# Single-residue changes in a minibinder against a nitrite reductase small subunit

The target is the nitrite reductase (NAD(P)H) small subunit from Paenibacillaceae, or possibly one domain of it: MNVTQTEVYVGQVQDFLMQIGRVVVVGDTELAIFRTSDDTLYAVENSSPHPKGGPLAEGIVSGYYLYDPLHDWKIDLRSGEVQAPDRGTAVTYPVIVEGDRVKVCLRHQAIPVELK

The starting design is a minibinder of 73 residues: MSAEEEARAEELRKKRREFFKKLFKAVYEGASEEEIEALIREARELLADPDFRKLLEDMDFEYPEYLEMLLER

Modelled complex:
């Protein structure tokens, strides 16, 4: 049985410029990955929590906040929480950095996968 | 906020989105010297607009190094 990997390599840290989002497609999942000025990486689904939807990757990052490019909702990248006065939650994914390699967990909890 | 103010804010957000989309593409995929020069002109025109600067100030915008380098050319 082949189990979908929970940690997926998406690039090297140097592939992600600070404060500019990058789209990475992994299987059927389209991610928007952001690197904040404090050199932390965040991953969200490239789909706005706004009722009208839309991509997030073209949004501008300032501090830990992403501004939805179409609706200007302010989203906390750490939690996906949309800031007041708006409401909603973007889908977030854990990011793992090992040296200069960047991985994203497509599931909230790792599913044991053992390949012989 | 008046209807005119809302329409102006939306226009500025569109300009912001369109500019950064072009900048993203140039940074990640590369750009010709002509494309870089056009980006510099557009960035300077946008930043000369006090309404556009206020849009960035209201979001506590932190200028990334690549944009600062672009503007120094």

The target site combines the hydrophobic Leu17, Ile20 and Ile60 with the acidic Glu58 and Asp72. The binder's first helix lies across these residues, while the loop after its third helix hydrogen bonds to target Gln19, Ser37 and Ser62. All structures are modelled, and every verdict on binding comes from calculation, not measurement.

Round 1. Changing binder Glu10 to Arg makes a poorer predicted binder than the starting design. This first-helix glutamate has no consistent partner on the target, and the variant cannot be placed reliably, so the contacts offer no explanation.

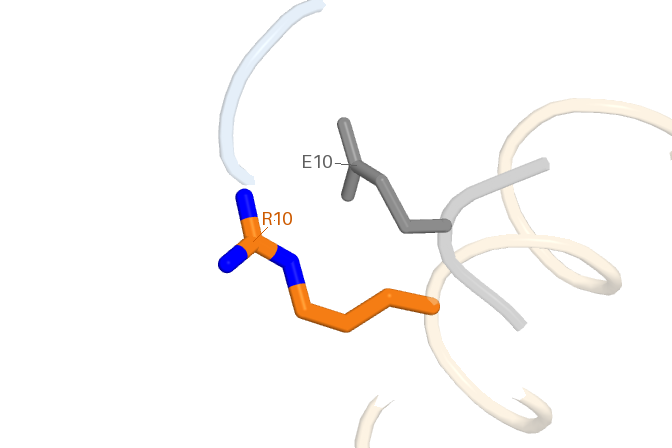
Binder Glu10 (gray) to Arg (orange), with no target residue (blue in other close-ups) near enough to draw. Each close-up shows one of several predicted models, with close polar atoms joined by dashes; the discussion ignores those that don't recur across predictions.

Round 2. With binder Lys21 changed to Arg, predicted affinity rises sharply, and this becomes the best design so far. Both side chains rest against target Glu58 from the first helix, though only lysine forms a salt bridge with it. Binder Arg17 gains a salt bridge to target Asp72 and binder Phe24 reaches target Ala57, while binder Val27 and Tyr28 leave target Leu17. The benefit may lie in how the whole helix settles.

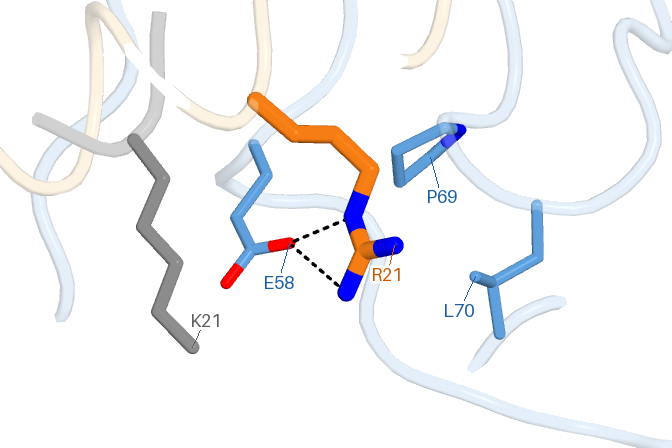
Binder Lys21 to Arg, with target Glu58, Pro69 and Leu70.

Round 3. Binder Phe20 to Val scores far below the best design so far. Valine still meets target Ile60 from the first helix, but the binder shifts and the backbone of its Glu62 loses a hydrogen bond to target Gln19. The small, branched side chain probably cannot fill the ring's space.

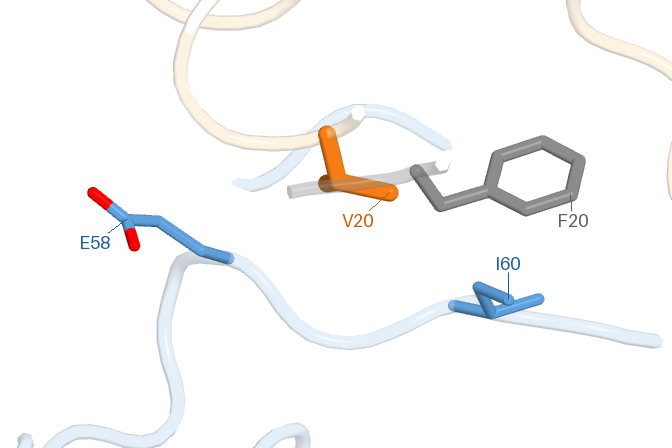
Binder Phe20 to Val, beside target Glu58 and Ile60.

Round 4. Binder Glu65 to Met, in the fourth helix, is strongly disfavored by the calculation. Either residue only grazes target Gln19. Binder Arg17 trades target Asp72 for Pro69, but nothing at the changed position accounts for so large a drop.

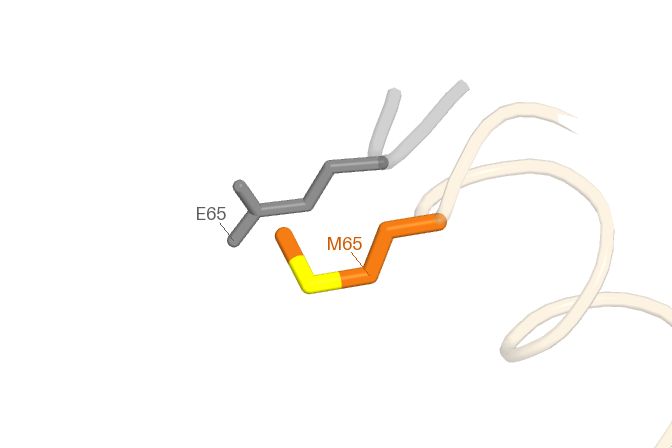
Binder Glu65 to Met, with no target residue close enough to show.

Round 5. When binder Phe61 becomes Ser, predicted affinity falls steeply. The phenylalanine reaches from the loop onto target Ile60, whereas serine makes no lasting contact and the binder moves. The loop appears to lose a hydrophobic anchor.

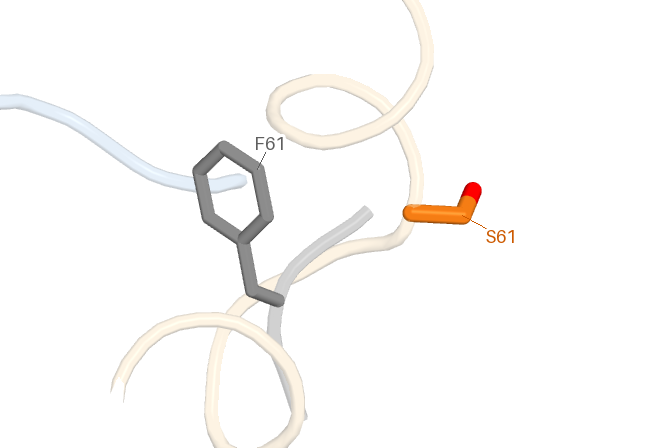
Binder Phe61 to Ser, with the old binder overlaid on the new pose and no target residue in range.

Round 6. Changing binder Phe24 to Lys gives a much poorer predicted binder. The first-helix ring covers target Ile20, Gly21, Ala57 and Glu58. Lysine still touches Ile20, hydrogen bonds to the Gly21 and Ala57 backbones and forms a salt bridge with Glu58. These polar bonds may not repay the loss of a broad nonpolar face and the cost of drawing a charge out of water.

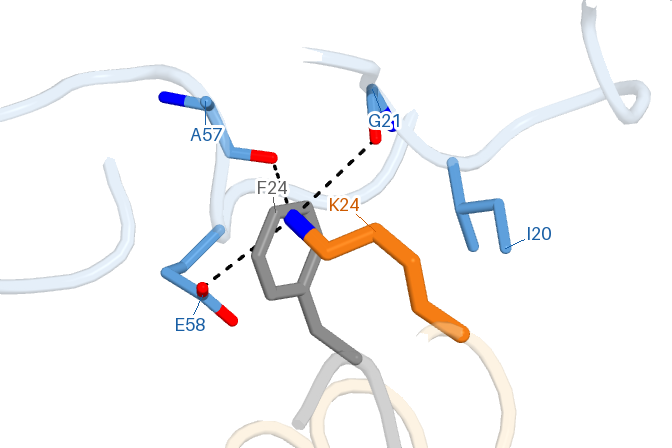
Binder Phe24 to Lys, among target Ile20, Gly21, Ala57 and Glu58.

Round 7. The calculation heavily disfavors binder Phe20 to Leu. Leucine keeps contact with target Ile60, yet the binder shifts, its Arg16 leaves that isoleucine and its Arg17 leaves target Asp72. Together with the valine result, this suggests that the ring's size or flatness matters beyond its hydrophobicity.

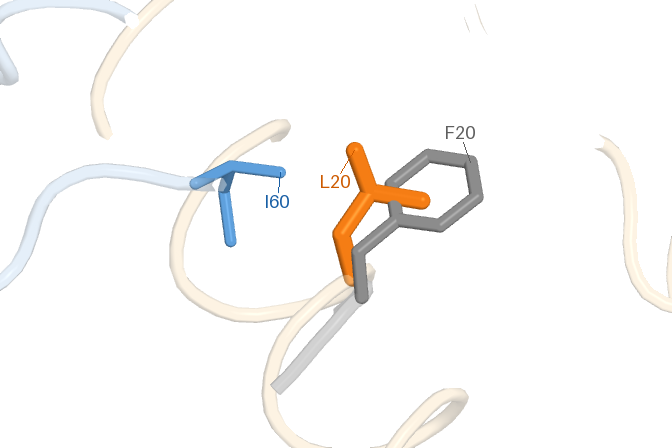
Binder Phe20 to Leu at target Ile60, with the old binder overlaid on the new pose.

Round 8. Binder Arg17 to Lys brings a large fall in predicted affinity. From the first helix, arginine lies against target Leu70 and forms a salt bridge with Asp72, while lysine merely brushes target Pro69 and Leu70. Since the charge is the same, arginine's longer reach and flat guanidinium group probably make the difference.

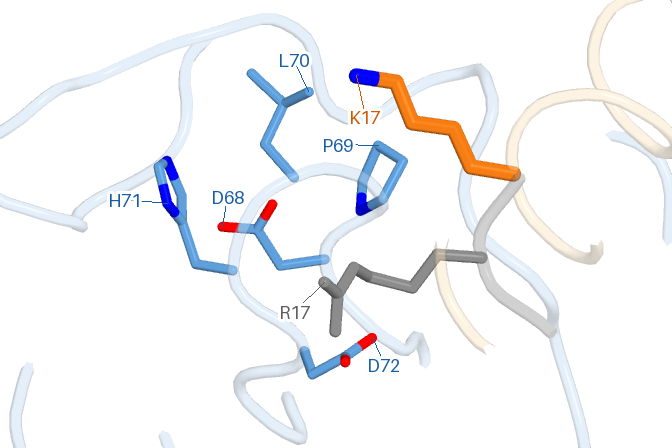
Binder Arg17 to Lys, near target Pro69, Leu70 and Asp72.

Round 9. With binder Pro64 changed to Val, the design scores far below the best so far. The loop proline sits against target Gln19, and the variant has no dependable modelled position. Proline's restricted backbone may help hold the loop in shape.

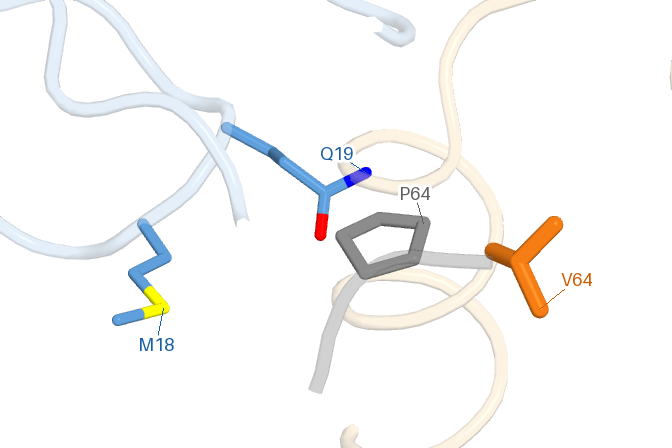
Binder Pro64 to Val near target Met18 and Gln19, with the variant overlaid on the earlier pose.

Round 10. Binder Met59 to Asp makes a far poorer predicted binder. This third-helix methionine leans on target Tyr67, and with aspartate the binder's placement becomes uncertain. A short, charged side chain is plausibly a poor substitute for a flexible, nonpolar one beside an aromatic ring.

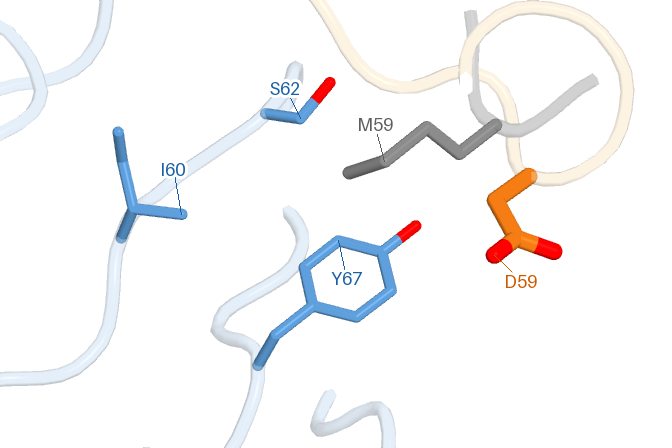
Binder Met59 to Asp, with target Ile60, Ser62 and Tyr67.

Round 11. Changing binder Phe61 to Trp is strongly disfavored by the calculation. Tryptophan stays on target Ile60, joined by binder Met59, but the backbone of binder Glu62 loses a hydrogen bond to target Ser62 and binder Arg17 parts from target Asp72. The larger ring may distort the loop; with serine also disfavored, the position seems to call for a particular size.

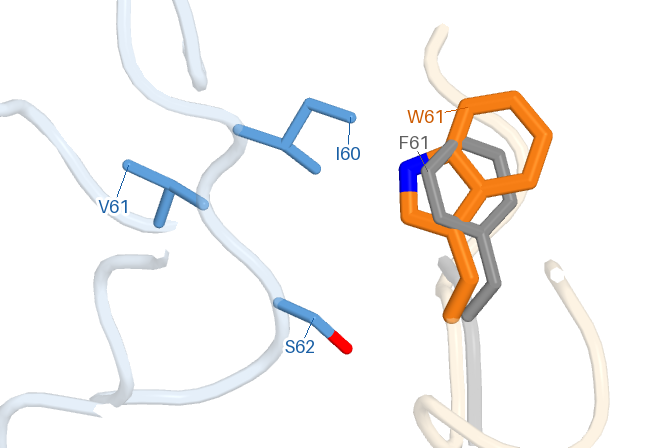
Binder Phe61 to Trp, beside target Ile60, Val61 and Ser62.

Round 12. On changing binder Phe24 to Gln, predicted affinity falls sharply. Like lysine, glutamine touches target Ile20 and hydrogen bonds to the target backbone at Gly21 and Ala57, giving up the ring's wider packing. Because glutamine is neutral, lost packing looks a likelier common cause than charge.

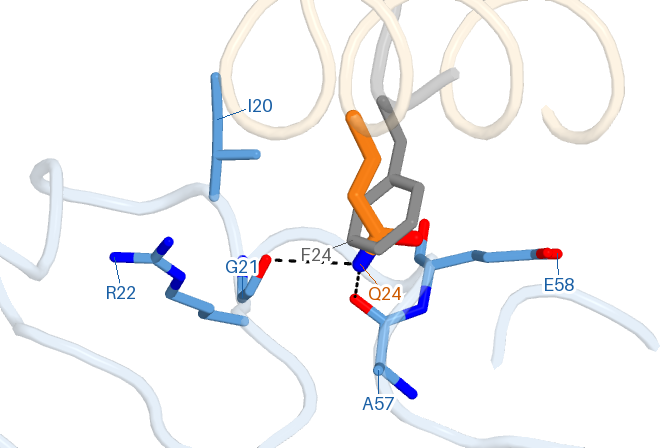
Binder Phe24 to Gln, among target Ile20, Gly21, Ala57 and Glu58.

Round 13. Binder Arg21 to Met scores far below the best design so far. Arginine lies against target Glu58, whereas the methionine variant cannot be positioned with confidence. Methionine is long but neutral, so a positive charge probably matters beside this acidic residue.

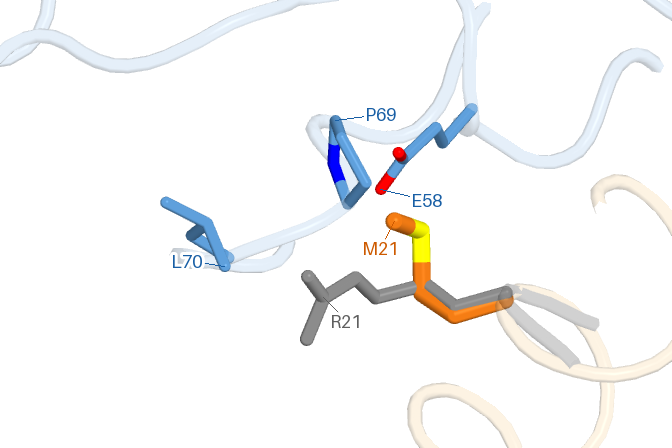
Binder Arg21 to Met near target Glu58, Pro69 and Leu70, with the variant overlaid on the earlier pose.

Round 14. Binder Phe24 to Arg gives a poorer predicted binder, though by less than lysine or glutamine. Arginine hydrogen bonds to the backbone of target Gly21 and keeps none of the ring's packing. That loss again seems costly, but the contacts do not explain the milder penalty.

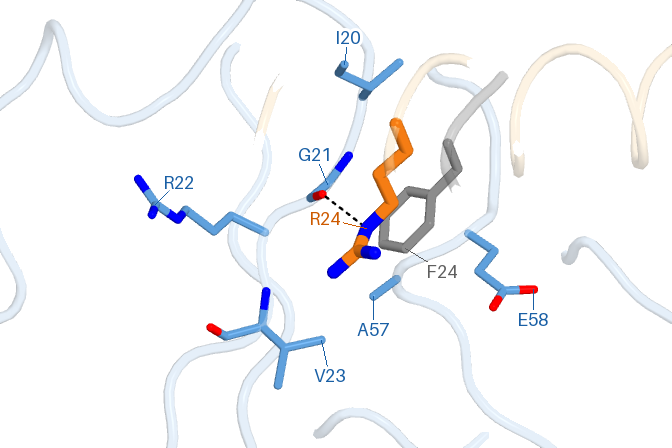
Binder Phe24 to Arg, with target Ile20, Gly21, Ala57 and Glu58.

Round 15. When binder Val27 becomes Ala, predicted affinity rises, and the change joins Arg21 in the best design so far. The first-helix valine presses on target Ile20, while alanine only skims it and target Leu17. Binder Tyr28 now lies against that leucine and hydrogen bonds to the backbones of both residues, perhaps because its smaller neighbour leaves room. Binder Arg17 loses its salt bridge to target Asp72 here too, so that loss alone is unlikely to explain the earlier falls.

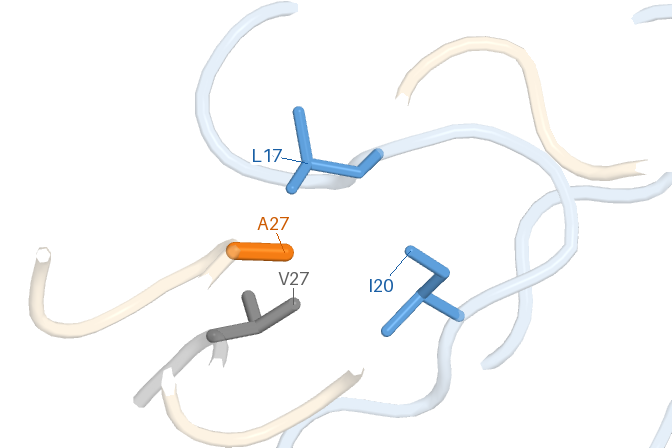
Binder Val27 to Ala, beside target Leu17 and Ile20.

Round 16. Binder Glu62 to Ile is heavily disfavored by the calculation. The loop glutamate hydrogen bonds to target Gln19, Ser37 and the backbone of Gly63. Isoleucine instead meets target Ile60, the binder shifts, and the backbones of its Met59 and Asp60 release target Ser62. The polar network probably keeps the loop aligned.

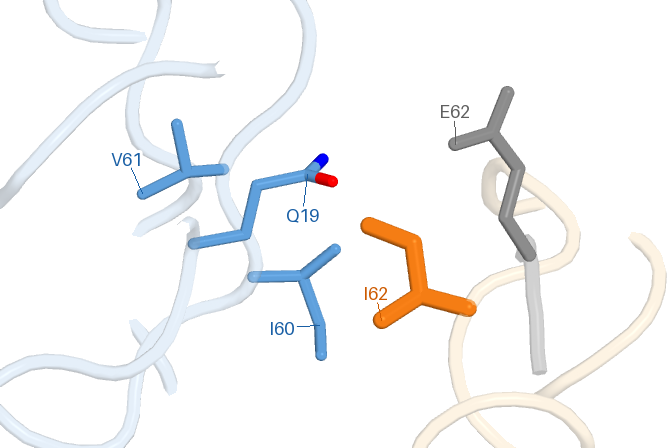
Binder Glu62 to Ile near target Gln19, Ile60 and Val61, with the old binder overlaid on the new pose.

Round 17. Changing binder Asp58 to Glu leaves predicted affinity essentially unchanged, and the change is not kept. The third-helix aspartate has no regular target partner, and glutamate scarcely reaches target Tyr67, consistent with a conservative change at the edge of the interface.

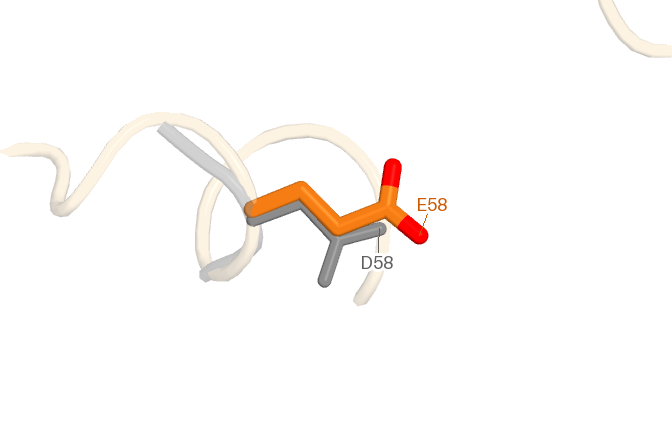
Binder Asp58 to Glu, with no target residue near enough to draw.

The best design overall carries Lys21 to Arg and Val27 to Ala, scores far above the start and has a confidently predicted interface: MSAEEEARAEELRKKRREFFRKLFKAAYEGASEEEIEALIREARELLADPDFRKLLEDMDFEYPEYLEMLLER

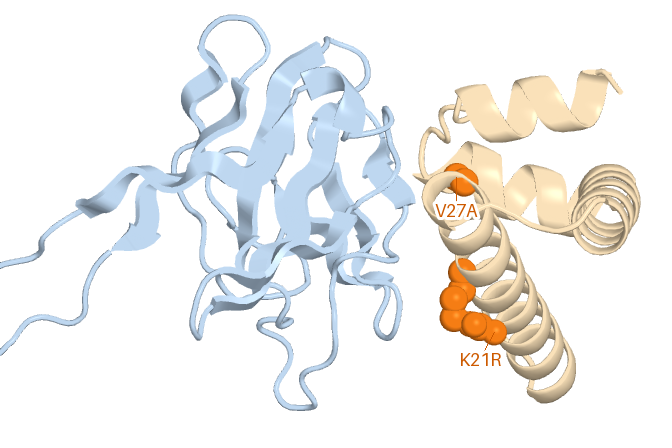
The final complex, with the target pale blue, the binder pale orange and the changed binder side chains, Arg21 and Ala27, as orange spheres.

For this target, the predictions favor a closely fitted aromatic centre: phenylalanine at binder positions 20 and 61 against target Ile60, and at position 24 over target Ile20 and Glu58. Around it they favor arginine at binder position 21, beside target Glu58, and at position 17, beside target Leu70, while the unvaried binder Arg16 pairs with target Asp72. Alanine is preferred to valine at binder position 27, apparently letting Tyr28 reach the target backbone. On the other side, they favor keeping binder Met59 on target Tyr67, binder Glu62 in its hydrogen-bond network and binder Pro64 in the loop.

In the binder, the predictions argue against smaller aliphatic residues at position 20, serine or tryptophan at 61, a hydrophobic residue at 62, and polar residues at 24, even ones that add hydrogen bonds. They also disfavor lysine as a stand-in for arginine at 17 or 21, and Glu10 to Arg and Glu65 to Met show that a position with little target contact is not necessarily free to change.